Interviewer: The target is a VapC family ribonuclease toxin from an unclassified Microbacterium, possibly a single domain: MTQSVLLDVNVLLALSCDAHEHHERAHARFAHIDSWSTTPITELGLLRLMMTPAVMGRTVSASAARAQVKALRSADGWSWVADDVSPAEWGAGGYALRGRRQVTDLQLVNLAARHECVLATFDDGIRHGLRPKERAVVDVWD

The starting minibinder is: MRTTKRQLRKVRKAIKKMKKAIKKASPDEKKELVESVNDPKKAKKLQRKLFPDKPVSRTDFILFFNFVLPLVD

Computed backbone of the complex, before any changes:
């Protein structure tokens, strides 16, 4: 029985955008995952990025972006991860918080730990603020 | 686990096949594609019609929306 994989925003974007540098790699890795998850943070992140023309290389309507989120949730193996961790109670990485850019990353790490998931991401920098034992929660895709 | 060259070739084939099918869709089929965007059951049904030789994989399902959404906008 394998753990569910919580997909970071950059993975969801790679799956959803054929111009993304990791598009093919994201689909190749995704095909072998039995159980995977989204959470409010990652779905909202995807929605915002899809509505950003510089990111997508074209204008995507709000309706189309929402349809993509709905399609992802309808794919086999999906489950919901509730956003139920307070930053005040982070067990991983909170002691090393330095900048506002790390806040979402640490929230996702702590959600993955709480829900016994692995956080999949293309961003290897997420591990820099984590102790070696904490890094097991993160799977950096390359 | 690293992504293999074999895995990437499989994905590239799926992408090429999906683009070709959507580009060749008739006006009636394009109308159905647009209507399916907000109805995953219709989308899966339409994909089986367009790709009758194989079960619709999760990759095919998600790629479908990637190439249909430009038709909606």
């Amino acid at each position: 029985m394998t753990q569910s994989v919580l997909l970071d925003v950059n993975v969801l974007l790679a799956l959803s955008c054929d111009a993304h540098e990791h598009h093919e790699r994201a689909h190749a890795r995704f095909a072998h995952i039995d159980s995977w998850s989204t959470t409010p943070i990652t779905e909202l992140g995807l929605l915002r990025l899809m509505m950003t023309p510089a990111v997508m290389g074209r204008t995507v309507s709000a309706s189309a972006a929402r349809a993509q989120v709905k399609a992802l949730r309808s794919a086999d193996g999906w489950s919901w991860v509730a956003d139920d961790v307070s930053p005040a109670e982070w067990g991983a990485g909170g002691y090393a918080l330095r900048g506002r850019r790390q806040v979402t990353d640490l929230q996702l790490v702590n959600l993955a730990a709480r829900h016994e998931c692995v956080l999949a991401t293309f961003d290897d920098g997420i591990r820099h603020g984590l102790r070696p034992k904490e890094r097991a929660v993160v799977d950096v895709w390359d | 686990m690293r992504t293999t060259k074999r895995q990437l070739r499989k994905v590239r084939k799926a992408i090429k096949k999906m683009k070709k099918a959507i580009k060749k869709a008739s006006p009636d089929e394009k109308k159905e594609l647009v209507e399916s965007v907000n109805d995953p059951k219709k989308a899966k049904k339409l994909q089986r019609k367009l790709f009758p030789d194989k079960p619709v994989s999760r990759t095919d399902f998600i790629l479908f929306f990637n190439f249909v959404l430009p038709l909606v906008d």

Where do they meet?

Designer: Binder helix 4 lies across target H27, F30, A71, L72 and A75. Helix 1 covers target E24, R25 and A28, and helix 3 meets target K70 and S74. Every structure and effect here comes from comparing computed predictions, with nothing measured. Each candidate is judged against the parent, the best design so far.

Interviewer: Is K44→T/I62→A predicted to gain or lose affinity?

Designer: Likely to lose a great deal, with no reliable pose. K44, in helix 3, only grazes target S74 and D76, while I62, in helix 4, packs against target H27, F30, L72 and A75. Alanine probably leaves that patch underfilled, though either mutation could contribute.

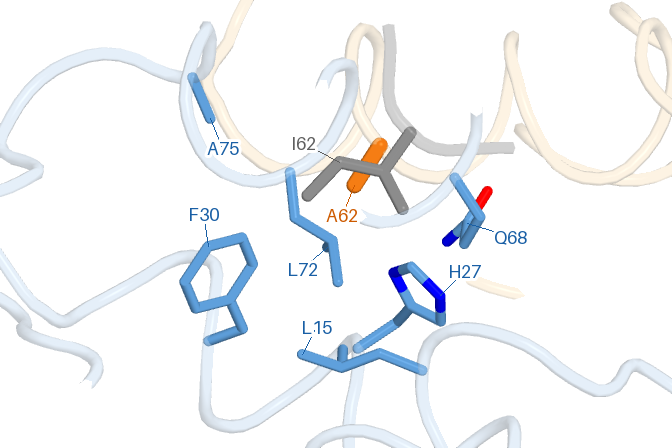
I62→A near target H27, F30, L72 and A75, with the old side chain gray, the new one orange and target residues blue. Throughout, dashed lines are the polar contacts of just the one model drawn; the text follows the consensus of the predictions, so the two can differ.

Interviewer: Would D73→L be expected to raise or lower binding?

Designer: Lower it, most likely. This terminal aspartate forms a salt bridge with target R58 and hydrogen bonds with target S61. Leucine can make neither and finds no lasting contact. Binder R58 also loses its hold on target A75 and the D76 backbone.

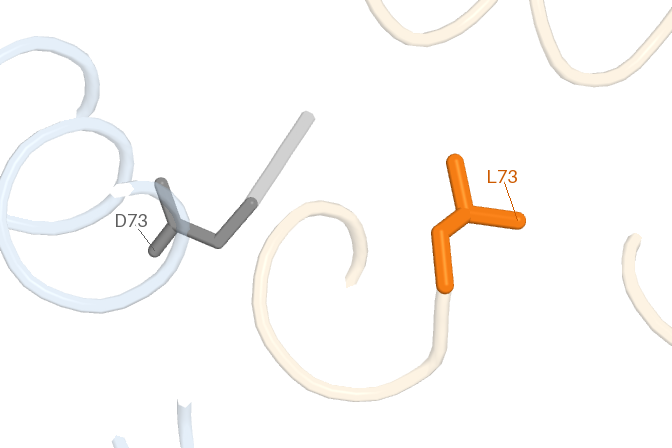
D73→L, with the old binder laid onto the new pose and no target residue close enough to draw.

Interviewer: Evaluate R58→L/F67→M, both in helix 4.

Designer: A much worse binder, by prediction, without a dependable pose. Binder R58 hydrogen-bonds to the backbone of target F30, I33 and D76, which a leucine side chain cannot do. That may explain it, but F67, which rests on target D18, changes too.

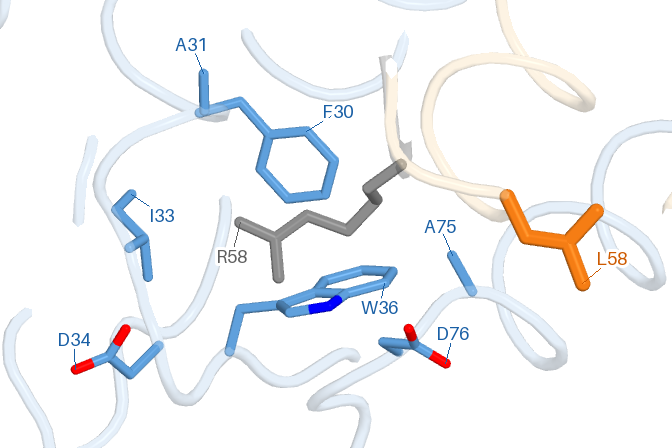
R58→L near target F30, I33 and D76, with the variant laid onto the earlier pose.

Interviewer: Does T59→Y/L69→K gain or lose predicted affinity?

Designer: It likely loses heavily, and its placement is uncertain. In helix 4, T59 touches target H27, and L69 lies against target A64 and Q68. Tyrosine may crowd the first spot, and lysine brings charge to a packing contact.

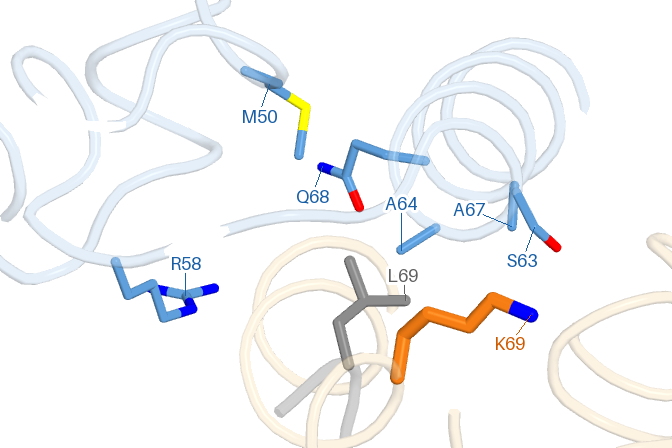
L69→K near target A64 and Q68.

Interviewer: What would Q7→L/R58→H do to modelled binding?

Designer: Lower it sharply, most likely, again with no trustworthy pose. Leucine cannot keep the hydrogen bond from Q7, in helix 1, to target H32. Histidine may be too short to reach the target backbone as arginine does. Their effects can't be separated.

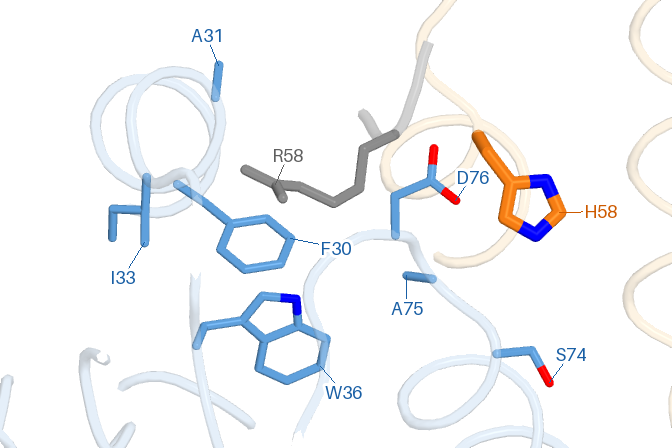
R58→H near target F30, I33 and D76, with the variant laid onto the earlier pose.

Interviewer: Is N66→D better, worse or equivalent?

Designer: Predicted to be far worse, with no convincing pose. N66, in helix 4, sits against target S16. Aspartate is similar in size, so I suspect its negative charge, close to target D18.

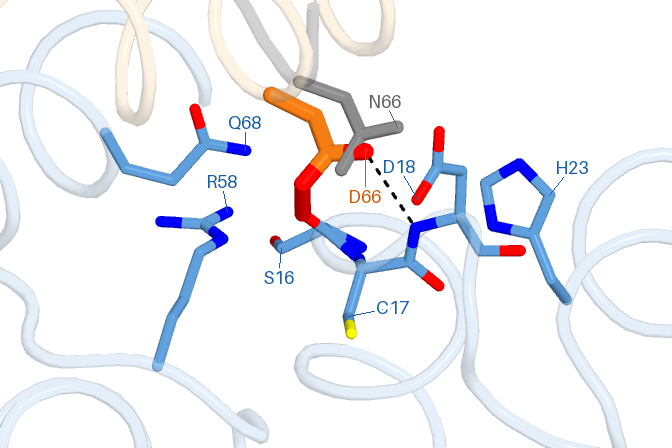
N66→D near target S16 and D18.

Interviewer: Is affinity expected to rise or fall with K44→Q/L69→K?

Designer: Likely to fall steeply, leaving the pose unresolved. K44 has little contact to lose, whereas L69 packs on target A64 and Q68. Both candidates with K69 fare badly, which casts suspicion on it, though it never appears alone.

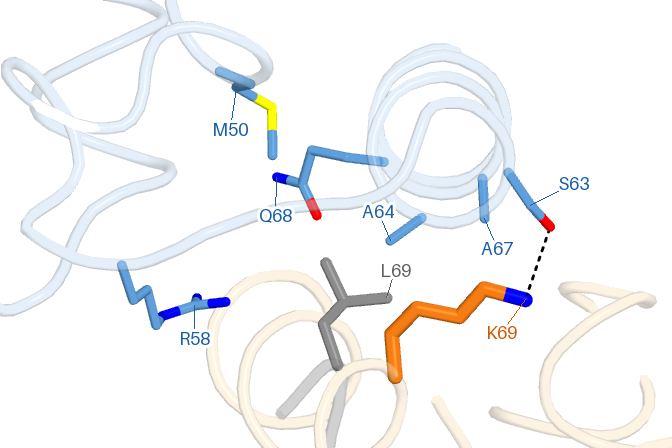
L69→K beside target A64, A67 and Q68.

Interviewer: Is K13→R/I62→L predicted to raise or lower binding?

Designer: Raise it greatly, most likely, so this becomes the parent. Position 13, in helix 1, makes no sustained contact either way. L62 keeps target F30, L72 and A75, while both it and binder T59 let go of target H27. Leucine's shape may suit this hydrophobic patch better, but the mutations arrive together.

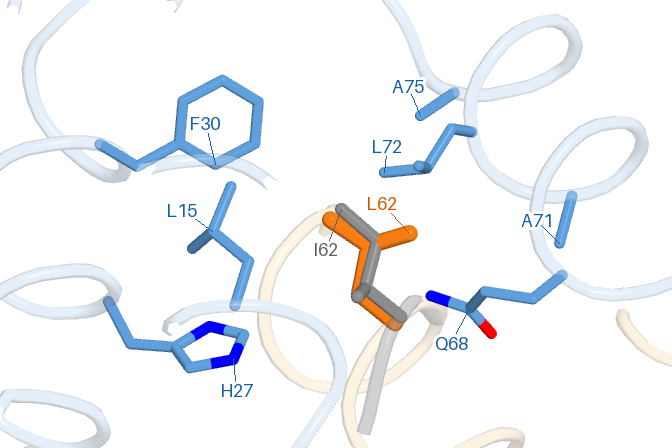
I62→L near target F30, L72 and A75.

Interviewer: How do you rate K31→Q/R58→K?

Designer: A better binder, as modelled, and the new parent. Position 31, in helix 2, stays off the target. K58 keeps hydrogen bonds to the backbone of target F30 and I33, loses the one to D76, and adds packing on W36. Binder T59 now hydrogen-bonds to target H27, while F67 leaves target D18. A slimmer, still long and positive side chain may fit better, although Q31 could contribute.

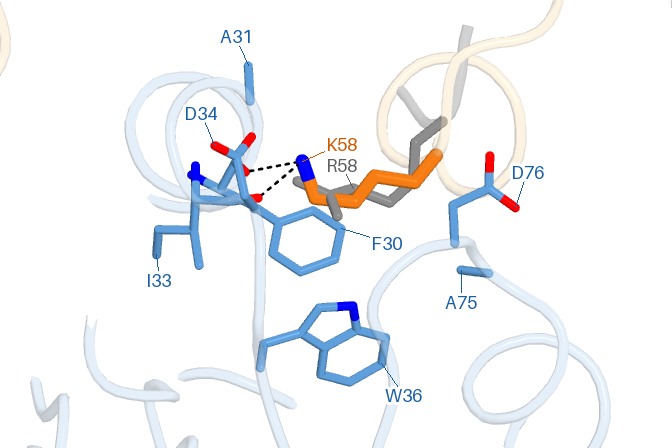
R58→K near target F30, I33, W36 and D76.

Interviewer: Does P70→K gain or lose computed affinity?

Designer: It likely gains, and is carried forward. The proline, late in helix 4, packs against target R58, whereas lysine forms a salt bridge with target D18. That charge pairing is a plausible cause, and removing proline may also steady the helix.

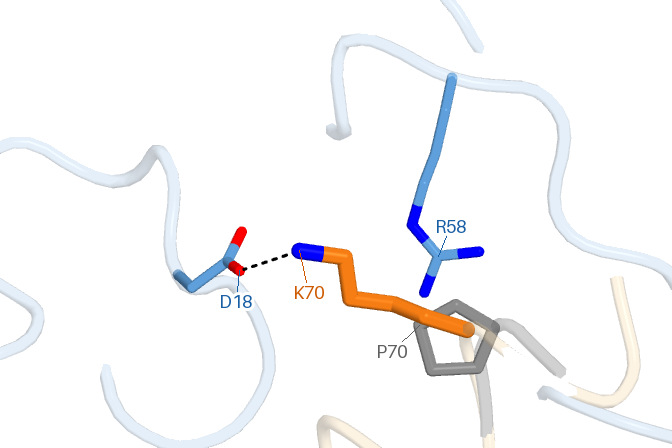
P70→K near target D18 and R58.

Interviewer: Which way would T3→W/L63→T move predicted binding?

Designer: Far down, most likely. In the opening loop, T3 touches target R25, while tryptophan lies on A28 and R29 instead. In helix 4, threonine hardly reaches target H27, which L63 covers. Binder L8 and V11 also lose contacts, so added bulk, lost packing or both may unsettle helix 1.

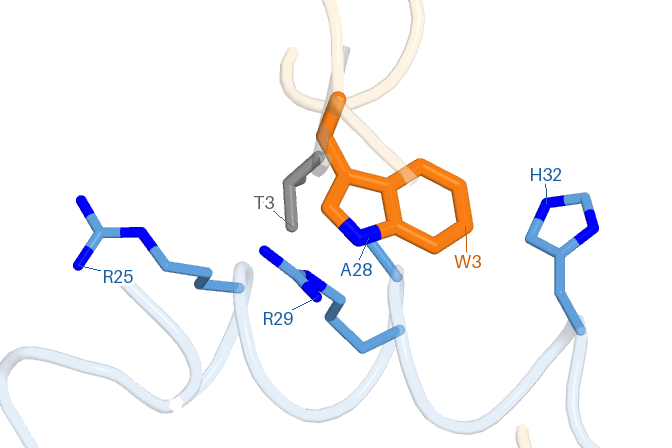
T3→W near target R25, A28 and R29.

Interviewer: Evaluate F65→L.

Designer: A worse binder, by prediction. This helix 4 ring spans target A67 and A71, but leucine reaches only A71. Small alanines leave room that a broad side chain seems to fill better.

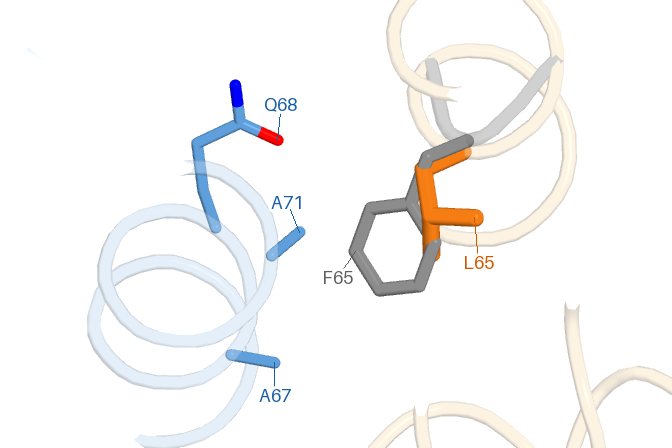
F65→L near target A67 and A71.

Interviewer: Is P40→V expected to gain or lose affinity?

Designer: Likely to lose it. Valine, in helix 3, keeps proline's contacts with target K70 and S74 and adds A71. However, binder N38 loses its backbone hydrogen bond to target K70. Proline's rigidity may hold the neighboring loop in place.

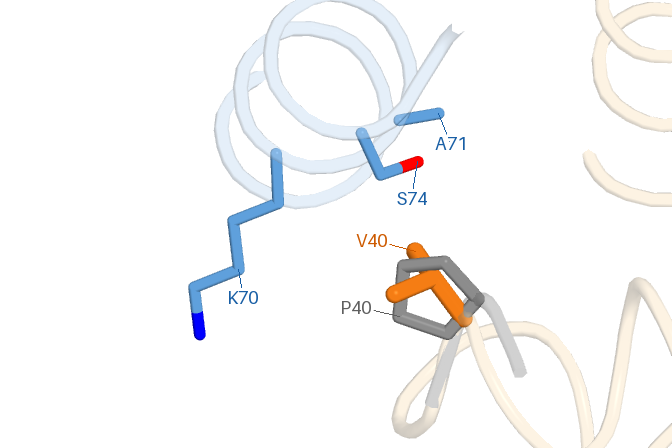
P40→V near target K70, A71 and S74.

Interviewer: Would Q7→D/F65→V be expected to raise or lower binding?

Designer: Lower it, most likely. D7 preserves the hydrogen bond and packing with target H32, while V65 loses target A67. That echoes L65, though the new charge at position 7 may also matter.

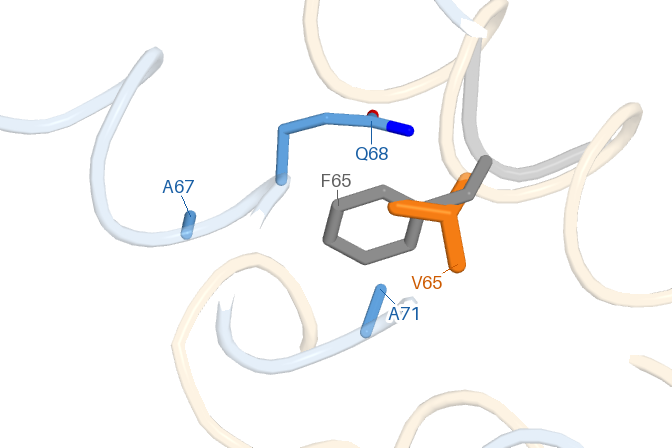
F65→V near target A67 and A71.

Interviewer: Is P40→F/L69→N better, worse or equivalent?

Designer: Expected to be much worse. Like valine, F40 adds target A71 while the bond from binder N38 disappears. N69 hydrogen-bonds to the backbone of target A64 but stops packing on Q68. Binder T59 also loses its bond to target H27, and binder K70 approaches the like-charged target R58. Either mutation could drive this.

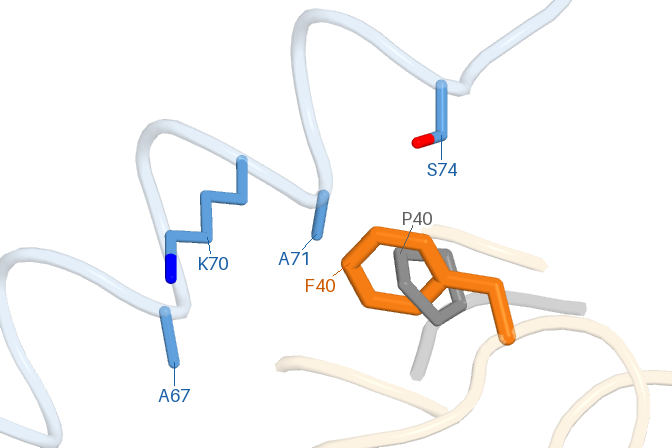
P40→F near target K70, A71 and S74.

Interviewer: Does R2→K gain or lose modelled affinity?

Designer: Likely neither; predicted affinity holds, and the parent stays. Both residues are positive and, from the opening loop, merely brush target R29 and D142.

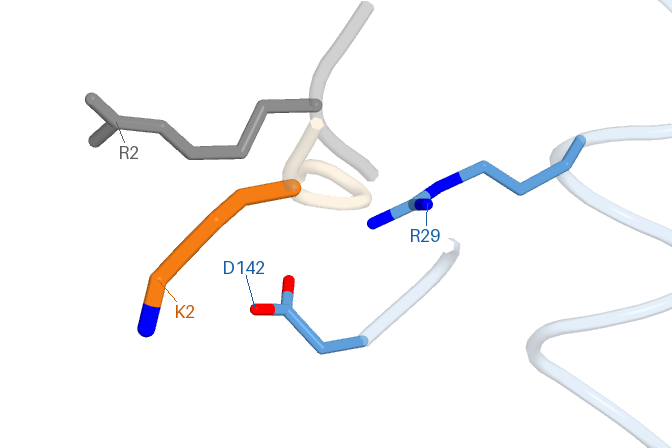
R2→K near target R29 and D142.

Interviewer: Is L8→M predicted to raise or lower binding?

Designer: It is expected to leave binding about the same, so the parent is kept. Both hydrophobic side chains pack from helix 1 against target E24 and R25.

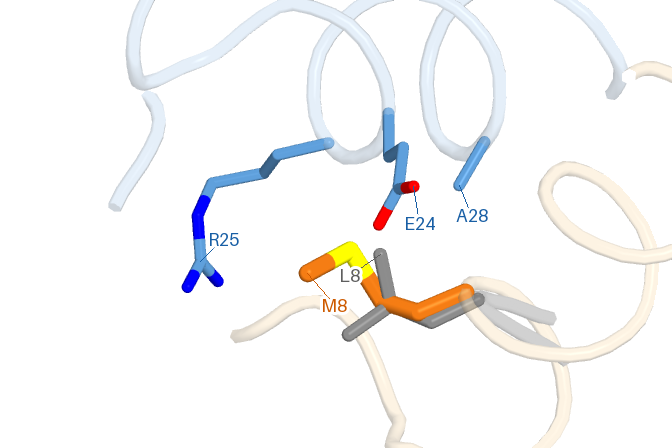
L8→M near target E24 and R25.

Interviewer: Which design comes out best?

Designer: The one carrying K13→R/K31→Q/R58→K/I62→L/P70→K, with a confidently modelled interface and far better predicted binding than the start: MRTTKRQLRKVRRAIKKMKKAIKKASPDEKQELVESVNDPKKAKKLQRKLFPDKPVSKTDFLLFFNFVLKLVD

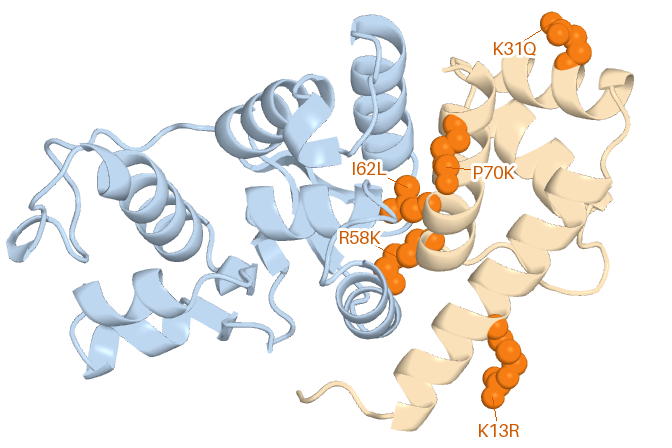
The final complex, with the target pale blue, the binder pale orange and side chains that differ from the start as orange spheres.

Interviewer: What does this target want from a binder?

Designer: The predictions favor a hydrophobic face on helix 4: leucine at 62 against target F30, L72 and A75, a broad ring at 65 over target A67 and A71, and probably leucines at 63 and 69. Around it, they favor a long positive side chain at 58 reaching the target backbone, lysine at 70 for target D18, and aspartate at 73 for target R58 and S61. Proline suits position 40, while positions 2 and 8 tolerate the conservative swaps tried.

They argue against negative charge at 66, smaller side chains at 65, and a hydrophobic residue at 73. Less certainly, since these come from paired mutations, they also disfavor shrinking 62 or 63, leucine or histidine at 58, polar residues at 69, and bulky rings at 3 or 59.